# Nanobody mutations at a methionine-rich face of PCu(A)C

The nanobody covered a surface of the Actinomycetes copper chaperone PCu(A)C that consisted mainly of β-strands, with a cluster of methionines bordered by charged side chains. Every structure and binding outcome described here was computed rather than measured.

Target sequence, possibly a single domain of the protein: MQFRHALIAAAAALSLAACGTASAPAAAPGASSSPRPSGPALSITDPWVKTAAKGMSAAFGTLTNTSGQDITVLSASTPVSPMVELHETVEDGGKSVMRAKDGGFVVPAGGTLELKPGGNHIMLMGLKEPVLPGAEVSFSLALAGGGTMEFTAVGKDFAGANETYQPGHGG

Starting nanobody: EVQLVESGGGLVQPGRSLTLSCAASGSGFSLSKMGWYRQAPGKQRELVAAIFRRYTEYADSVKGRFTISRDNAKNSIYLQMNSLRPEDTALYYCARSEGPFSDKIYWGQGTQVTVSS

This is the structural model for those sequences.
């Protein structure tokens, strides 16, 4: 009703009408925010921990990030070990070597990061107790930006028992 | 390739001290697990001490007497052996693996330690 005179837009020759479409983009910026996926953004598939009688072990699995943002895992903790590190495999001098990942693990937006023997893994040192086959071991991952991700890994015998008790592992 | 050269072995009297050294070649030293093993005549080779990052472990028979350390700038590990006993007599080997769970162990040639009157 107020714009019976807006047709004089004649005088405005659509300096305003052309602007009408411009307003559509400007009106849309607030509406461009995307809804986030529901559910946990970071999860782990098939988490397991190498059995060990004492000393050192490692935890493995596949981290999946369903969010639209990279997720960085800064550290991990578990009641069974006072010393836990995130390790990566790097090329150095033409061979693969393990390395502490001081910046943490980055799980790409919408992607995965595999933790496997000979690759990236969660290193446990100074075990307070044995990790037995079938044992359930709790872990907490600390995430960049705050928050945690909890999971339970299962002790798997095939990975660990033979290395820790074979003195003189002659090669 | 990886090469390990031990030194510092010798003949000493009981109660005395020695320092063993092992110089490693090859890249990635700071990321490797290093250790000292020993083998007495007629016995199996046994772990004496290991170091990975800041983590150390020792055989029960040497705890409190032996100390392993590493110097990443010199690509070297050391074994300080105090209060030596005749049963410490053995050929001492430096060992390196590329990680705490690698099956591949590189060995040095060994350095003889003899503890005798």
């Amino acid at each position: 009703m107020q714009f019976r005179h807006a047709l004089i837009a004649a005088a405005a020759a659509l300096s305003l009408a052309a602007c009408g479409t411009a307003s559509a983009p400007a009106a849309a910026p607030g509406a461009s925010s995307s809804p986030r996926p529901s559910g946990p953004a970071l999860s782990i598939t098939d988490p397991w921990v190498k059995t060990a009688a004492k000393g050192m072990s490692a935890a493995f699995g596949t981290l999946t990030n369903t969010s639209g943002q990279d997720i960085t895992v800064l550290s991990a903790s578990t009641p069974v070990s006072p010393m836990v590190e995130l390790h990566e495999t790097v090329e150095d001098g033409g061979k693969s070597v393990m390395r502490a990942k001081d910046g943490g693990f980055v799980v790409p937006a919408g992607g995965t990061l595999e933790l496997k023997p000979g690759g990236n893994h969660i290193m446990l040192m100074g075990l307070k107790e044995p990790v037995l086959p079938g044992a359930e071991v709790s872990f907490s991952l600390a995430l960049a930006g705050g928050g945690t991700m909890e999971f339970t890994a299962v002790g798997k015998d095939f990975a660990g028992a033979n290395e820790t008790y074979q003195p003189g592992h002659g090669g | 390739e990886v090469q390990l050269v031990e030194s510092g072995g010798g003949l000493v009297q009981p109660g005395r001290s020695l320092t063993l050294s092992c110089a490693a070649s090859g890249s990635g030293f700071s990321l490797s697990k290093m250790g000292w093993y020993r083998q007495a005549p007629g016995k199996q080779r046994e772990l004496v001490a290991a170091i990975f990052r800041r983590y150390t472990e020792y055989a029960d028979s040497v705890k409190g007497r032996f100390t392993i350390s590493r110097d990443n700038a010199k690509n070297s590990i050391y074994l300080q052996m105090n209060s030596l006993r005749p049963e410490d007599t053995a050929l001492y080997y430096c060992a390196r693996s590329e990680g705490p769970f690698s099956d591949k162990i590189y060995w040095g040639q060994g350095t003889q330690v003899t503890v005798s009157s």

Numbering is sequential along each chain and follows no antibody scheme.

In the starting model, binder Phe52 and Tyr55 in CDR2, with Pro100 and Phe101 in CDR3, together covered target Met56, Met98, Met123 and Met125. Binder Arg53 and Arg54 formed salt bridges with target Glu85, while CDR1 reached the target segment from Asp92 to Arg99. Each trial was compared with its parent, the best design up to that point.

## 1. R53D and D103E

Combining R53D in CDR2 with D103E in CDR3 was expected to reduce affinity. Arg53 had paired with target Glu85, whereas Asp103 had no consistent contact, and the variant could not be placed reliably. Putting an acid opposite another acid was the likelier cause, although neither mutation was tested alone.

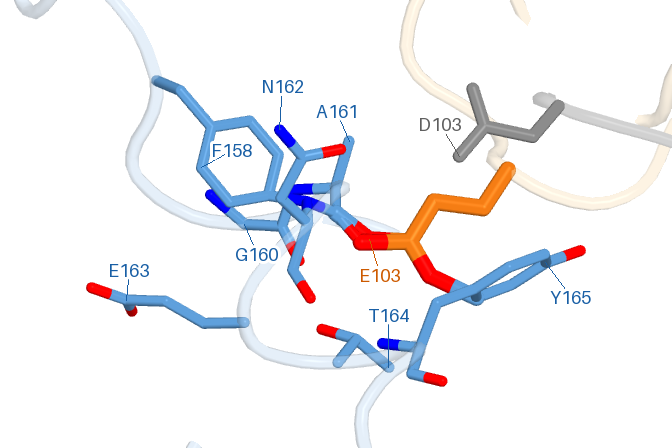
D103E near target Phe158 and Gly160 to Tyr165, with the old side chain gray, the new one orange and target residues blue. In every panel, a dashed line is a polar contact in that particular model; a bond that most other predictions lack is treated as absent in the text.

## 2. F52L

With F52L in CDR2, predicted affinity fell. Phe52 had rested against target Met56, His87, Met123 and Met125, and leucine yielded no dependable binding geometry. Aromatic rings pack well against methionine's polarizable sulfur, so a smaller aliphatic group probably covered this patch less well.

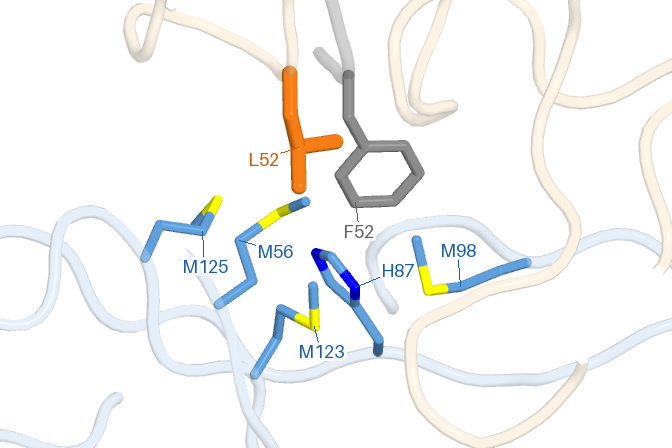
F52L among target Met56, His87, Met98, Met123 and Met125.

## 3. K33Y and T56I

K33Y in CDR1 with T56I in CDR2 ranked about level with the parent, which was retained. The nanobody shifted, but Tyr33 lay against target Met56 as lysine had. Binder position 56 made no lasting contact in either form.

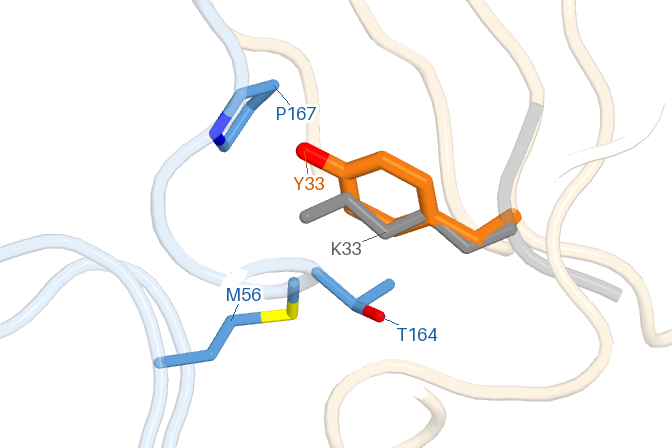
K33Y with target Met56, Thr164 and Pro167.

## 4. P100Y

The predicted effect of P100Y in CDR3 was neutral, and proline stayed. Tyrosine preserved the packing against target Met56, Met98 and Met123, reached Ser57 and Ala161, and formed hydrogen bonds with the target backbone at Met56 and Asn162. As the pose moved, other binder aromatics gained contacts, while Phe101 lost target Lys50. A broader interface thus did not guarantee a better ranking.

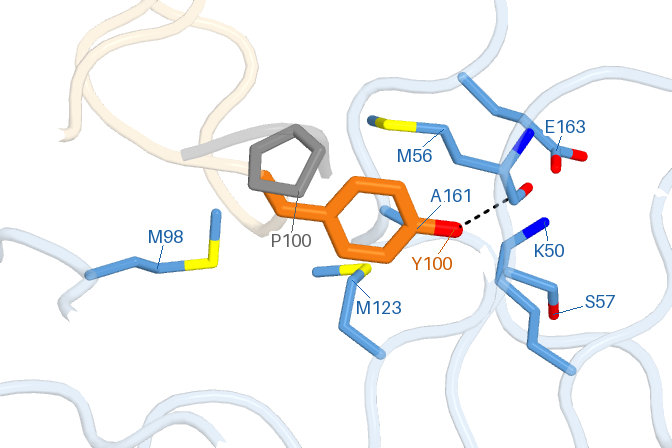
P100Y with target residues including Met56, Ser57, Met98, Met123 and Ala161.

## 5. E98D and G99T

Predicted affinity rose with the CDR3 mutations E98D and G99T, and both were carried forward. Gly99 had only grazed target Met98, whereas Thr99 packed against it, as binder Phe101 now did too. Asp98 stayed peripheral, brushing target Lys95 and Ser96. Fuller burial of the methionine was a plausible explanation, but the two mutations were never separated.

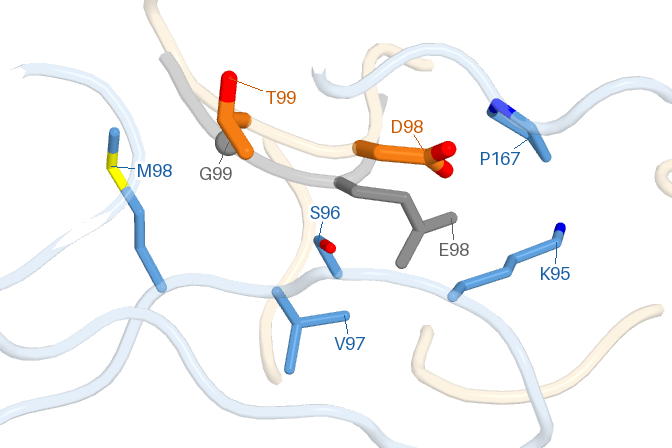
E98D and G99T beside target Lys95, Ser96, Val97 and Met98.

## 6. T99W and F101H

T99W together with F101H, both in CDR3, ranked worse. In a shifted pose, Trp99 took over target Lys50, Met56, Ser57 and Met123 from binder position 101. His101 lay against target Met98 and hydrogen-bonded to the Gly118 backbone, while binder Pro100 lost target Met56. The rearranged loop may have fitted less well, through either mutation or both.

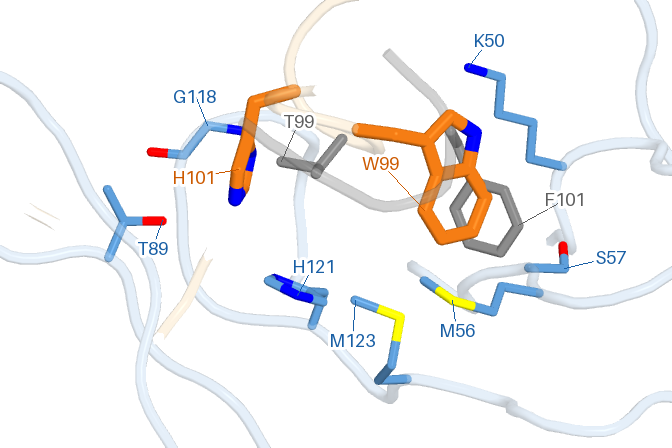
T99W and F101H near target Lys50, Met56, Gly118 and Met123, with the old binder superimposed on the new pose.

## 7. L31I and Y55R

The predicted effect of L31I in CDR1 with Y55R in CDR2 was strongly negative. Leu31 had touched target Val97, and Tyr55 had covered target Gly55, Met56, Met125 and Gly126. No credible complex emerged for the variant. A charged arginine probably suited that largely nonpolar patch poorly, though Ile31 may have contributed.

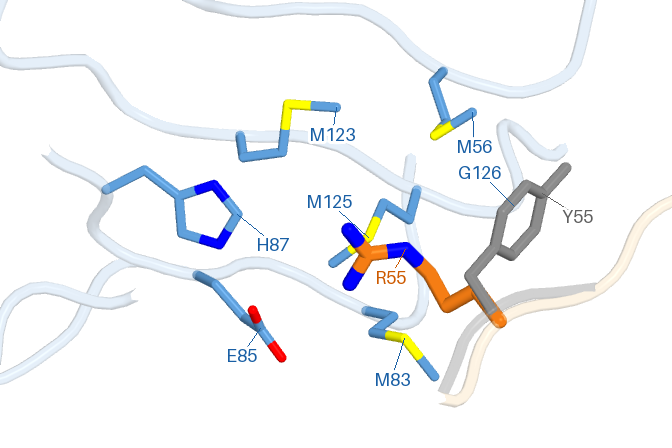
Y55R overlaid on the parent's pose, near target Met56, Met83, Glu85, Met125 and Gly126.

## 8. K33F and Y55I

Pairing K33F with Y55I made predicted affinity fall sharply. Both original residues had contacted target Met56, and the variant's placement was uncertain. This trial and the previous one both removed Tyr55, suggesting that a flat ring suited the target's glycines and methionines there, although each included another mutation.

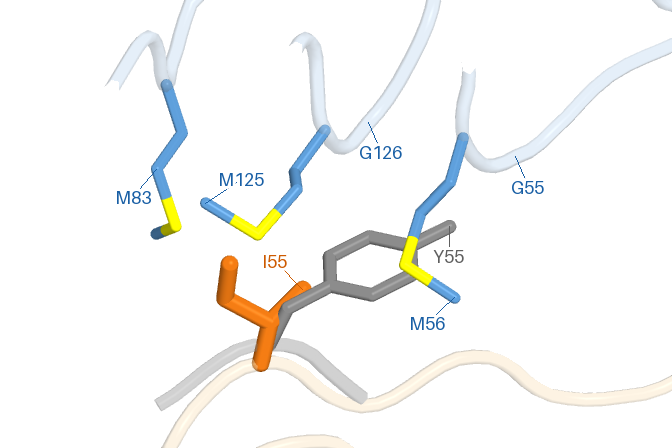
Y55I overlaid on the parent's pose, beside target Gly55, Met56, Met83, Met125 and Gly126.

## 9. F101V

On its own, F101V in CDR3 ranked far worse. Phe101 had spanned target Lys50, Met56, Ser57, Ala58, Met98 and Met123. After the nanobody moved, valine packed only against Ser57 and Met123 of that group. It appeared too short to fill the site, and a backbone hydrogen bond to target Lys50 did not compensate.

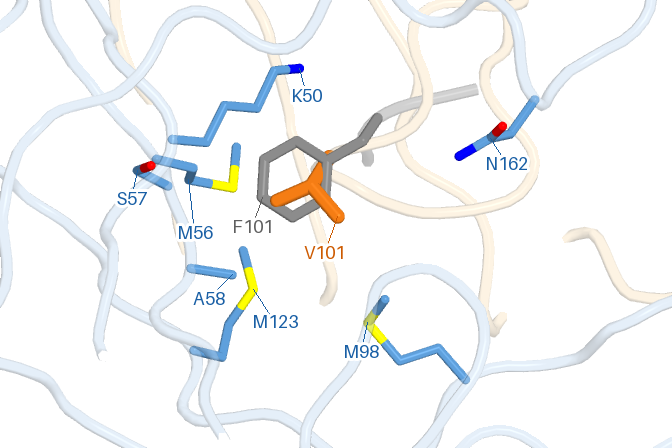
F101V among target Lys50, Met56, Ser57, Ala58, Met98 and Met123.

## 10. S27I and Y106V

S27I in CDR1 plus Y106V in CDR3 was expected to reduce affinity. Ile27 pressed against target Asp92, which serine had only skimmed, and binder position 106 had no regular partner before or after. The pose changed, separating binder Leu31 from target Val97 and binder Phe101 from target Met98. Those losses may have outweighed a poorly matched contact between a hydrocarbon and an acid.

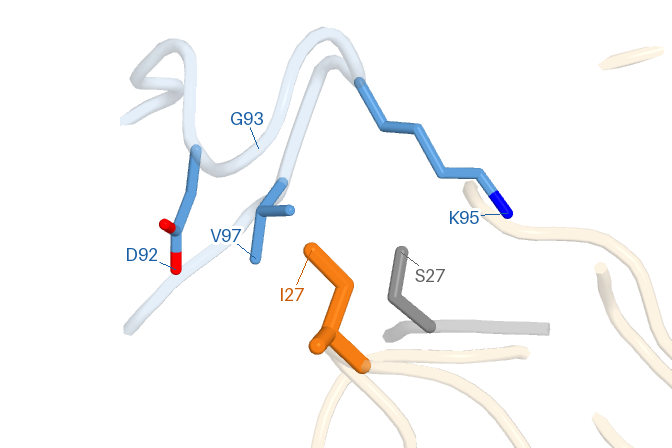
S27I near target Asp92, Gly93, Lys95 and Val97.

## 11. K33Y

Tested alone, K33Y had a negative predicted effect. Lysine and tyrosine both packed against target Met56 from this CDR1 position, so the contacts did not explain the decline.

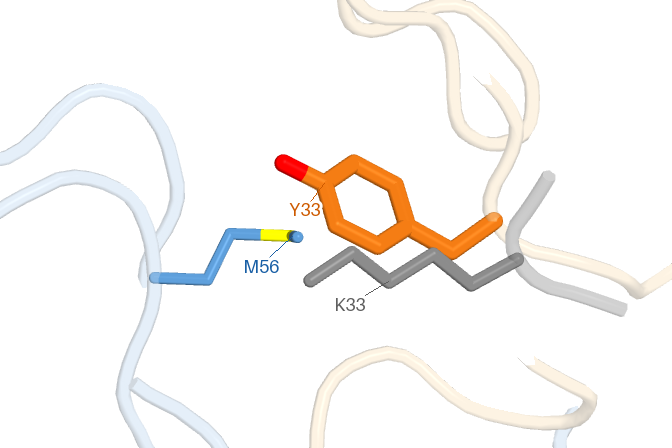
K33Y beside target Met56.

## 12. S32A

The CDR1 mutation S32A ranked better and became part of the parent. Neither serine nor alanine consistently touched the target. An effect on the loop's own conformation was possible, but the contacts offered no explanation.

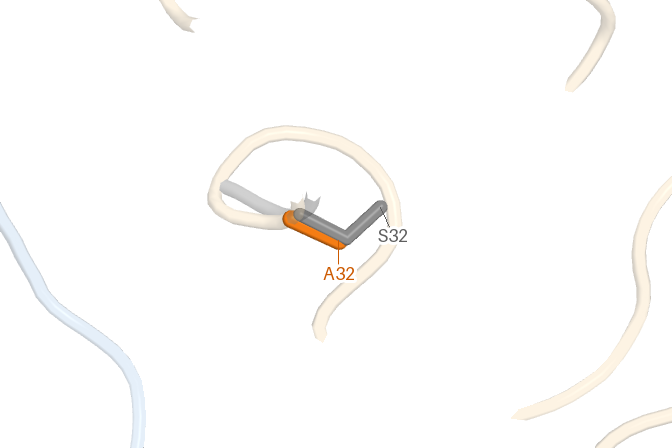
S32A, with no target residue close enough to draw.

## 13. K33Y and S97K

K33Y combined with S97K in CDR3 was expected to enhance affinity, and both were kept. Tyr33 maintained the contact with target Met56, and Lys97, like serine, had no stable target partner. Elsewhere, binder Tyr106 gained a hydrogen bond to target Lys95, which may have helped. Since K33Y alone had ranked worse, either Lys97 outweighed its cost or the tyrosine behaved differently alongside Ala32 or Lys97; the trials could not distinguish these possibilities.

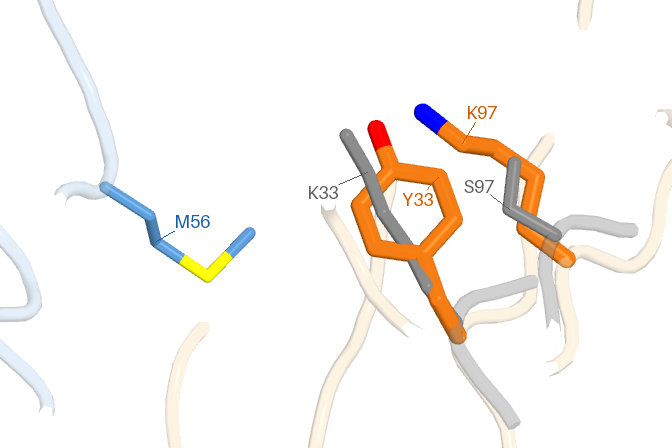
K33Y and S97K, shown with target Met56.

## 14. F52M

With F52M in CDR2, predicted affinity fell steeply. Met52 retained target Met98 and Met123 but gave up Met56, His87 and Met125. The accompanying shift pulled binder Phe101 off target Met56 and Met98, and binder Asp98 off target Lys95. Together with F52L, this suggested that the site favored a broad, rigid ring over hydrophobicity alone.

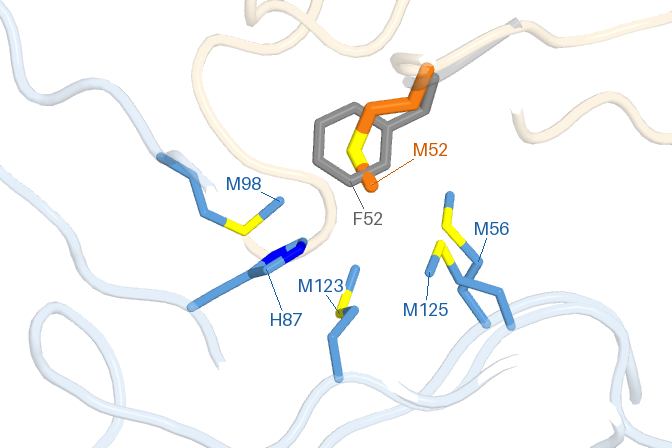
F52M facing target Met56, His87, Met98, Met123 and Met125.

## 15. S27R and F101L

The variant carrying S27R in CDR1 and F101L in CDR3 ranked far worse. Arg27 turned a glancing contact with target Asp92 into a salt bridge. Leu101, however, kept only target Ser57 and Met98, and binder Phe52 lost target Met123. Given the F101V result, removing the ring probably cost more than a peripheral charge pair could repay.

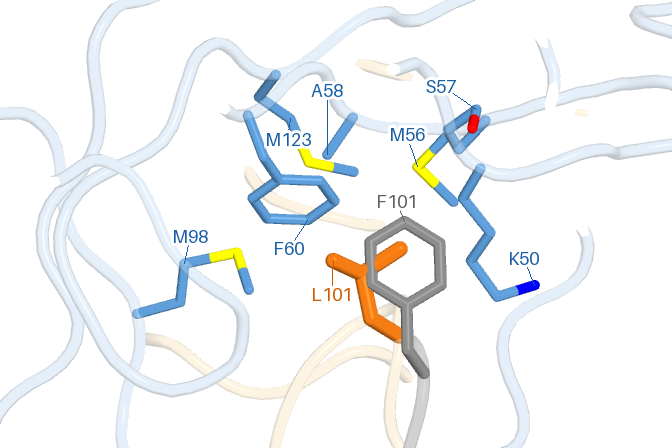
F101L with target residues including Lys50, Met56, Ser57, Met98 and Met123.

## 16. Y106L

Y106L in CDR3 left predicted affinity essentially unchanged and was not adopted. The hydrogen bond to target Lys95 disappeared, as did the contact between binder Phe52 and target Met56. That bond therefore seemed dispensable, which weakened it as an explanation for trial 13.

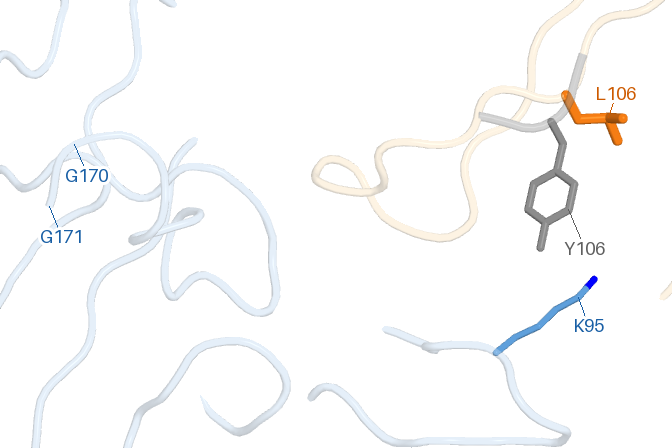
Y106L near target Lys95, Gly170 and Gly171.

## 17. T99L

T99L in CDR3 ranked about the same, so threonine remained. Leucine kept target Val97 and Met98 and extended to Ser96. In the altered pose, binder Pro100 lost target Met56, binder Phe101 lost target Met98, and target Lys95 lost its hydrogen bond and sat near the like-charged binder Arg96. Gains and losses may have cancelled.

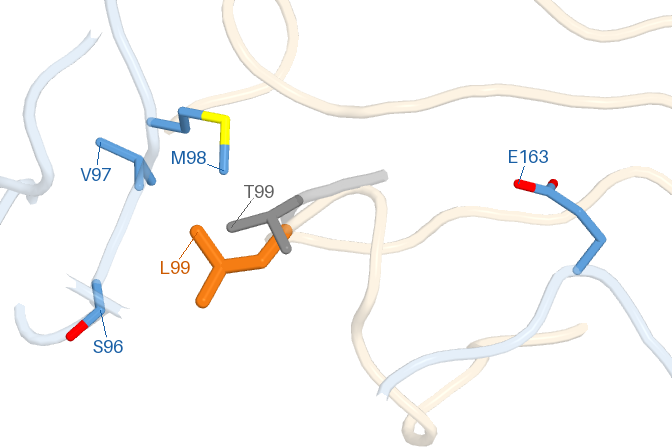
T99L with target Ser96, Val97, Met98 and Glu163.

## The final design and what the predictions favored

The best design came from trial 13 and carried S32A, K33Y, S97K, E98D and G99T. It ranked far better than the starting nanobody, and its interface was predicted with confidence.

Final sequence: EVQLVESGGGLVQPGRSLTLSCAASGSGFSLAYMGWYRQAPGKQRELVAAIFRRYTEYADSVKGRFTISRDNAKNSIYLQMNSLRPEDTALYYCARKDTPFSDKIYWGQGTQVTVSS

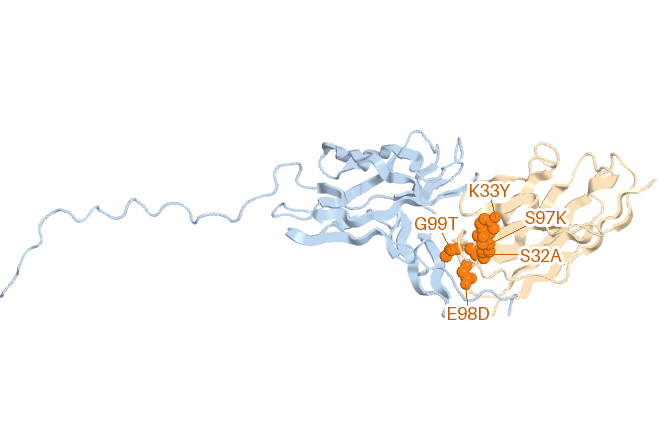
The final complex, with the target pale blue, the binder pale orange and side chains that differ from the start as orange spheres.

The predictions favored aromatic coverage of the target's methionine cluster. Single mutations supported phenylalanine at binder positions 52 and 101, while the case for Tyr55 rested on paired mutations. Around that core, the models favored a positive Arg53 alongside Arg54 opposite target Glu85, and threonine or leucine at binder position 99 against target Val97 and Met98. Binder position 100 accepted proline or tyrosine. Ala32 was favored without direct contact, and Tyr33 only in a design that also held Ala32 and Lys97.

The predictions argued against aliphatic replacements for the central rings and, less certainly, against an acid at binder position 53, arginine at 55, or Trp99 paired with His101. New contacts at the rim did not rescue designs that lost packing on the methionines.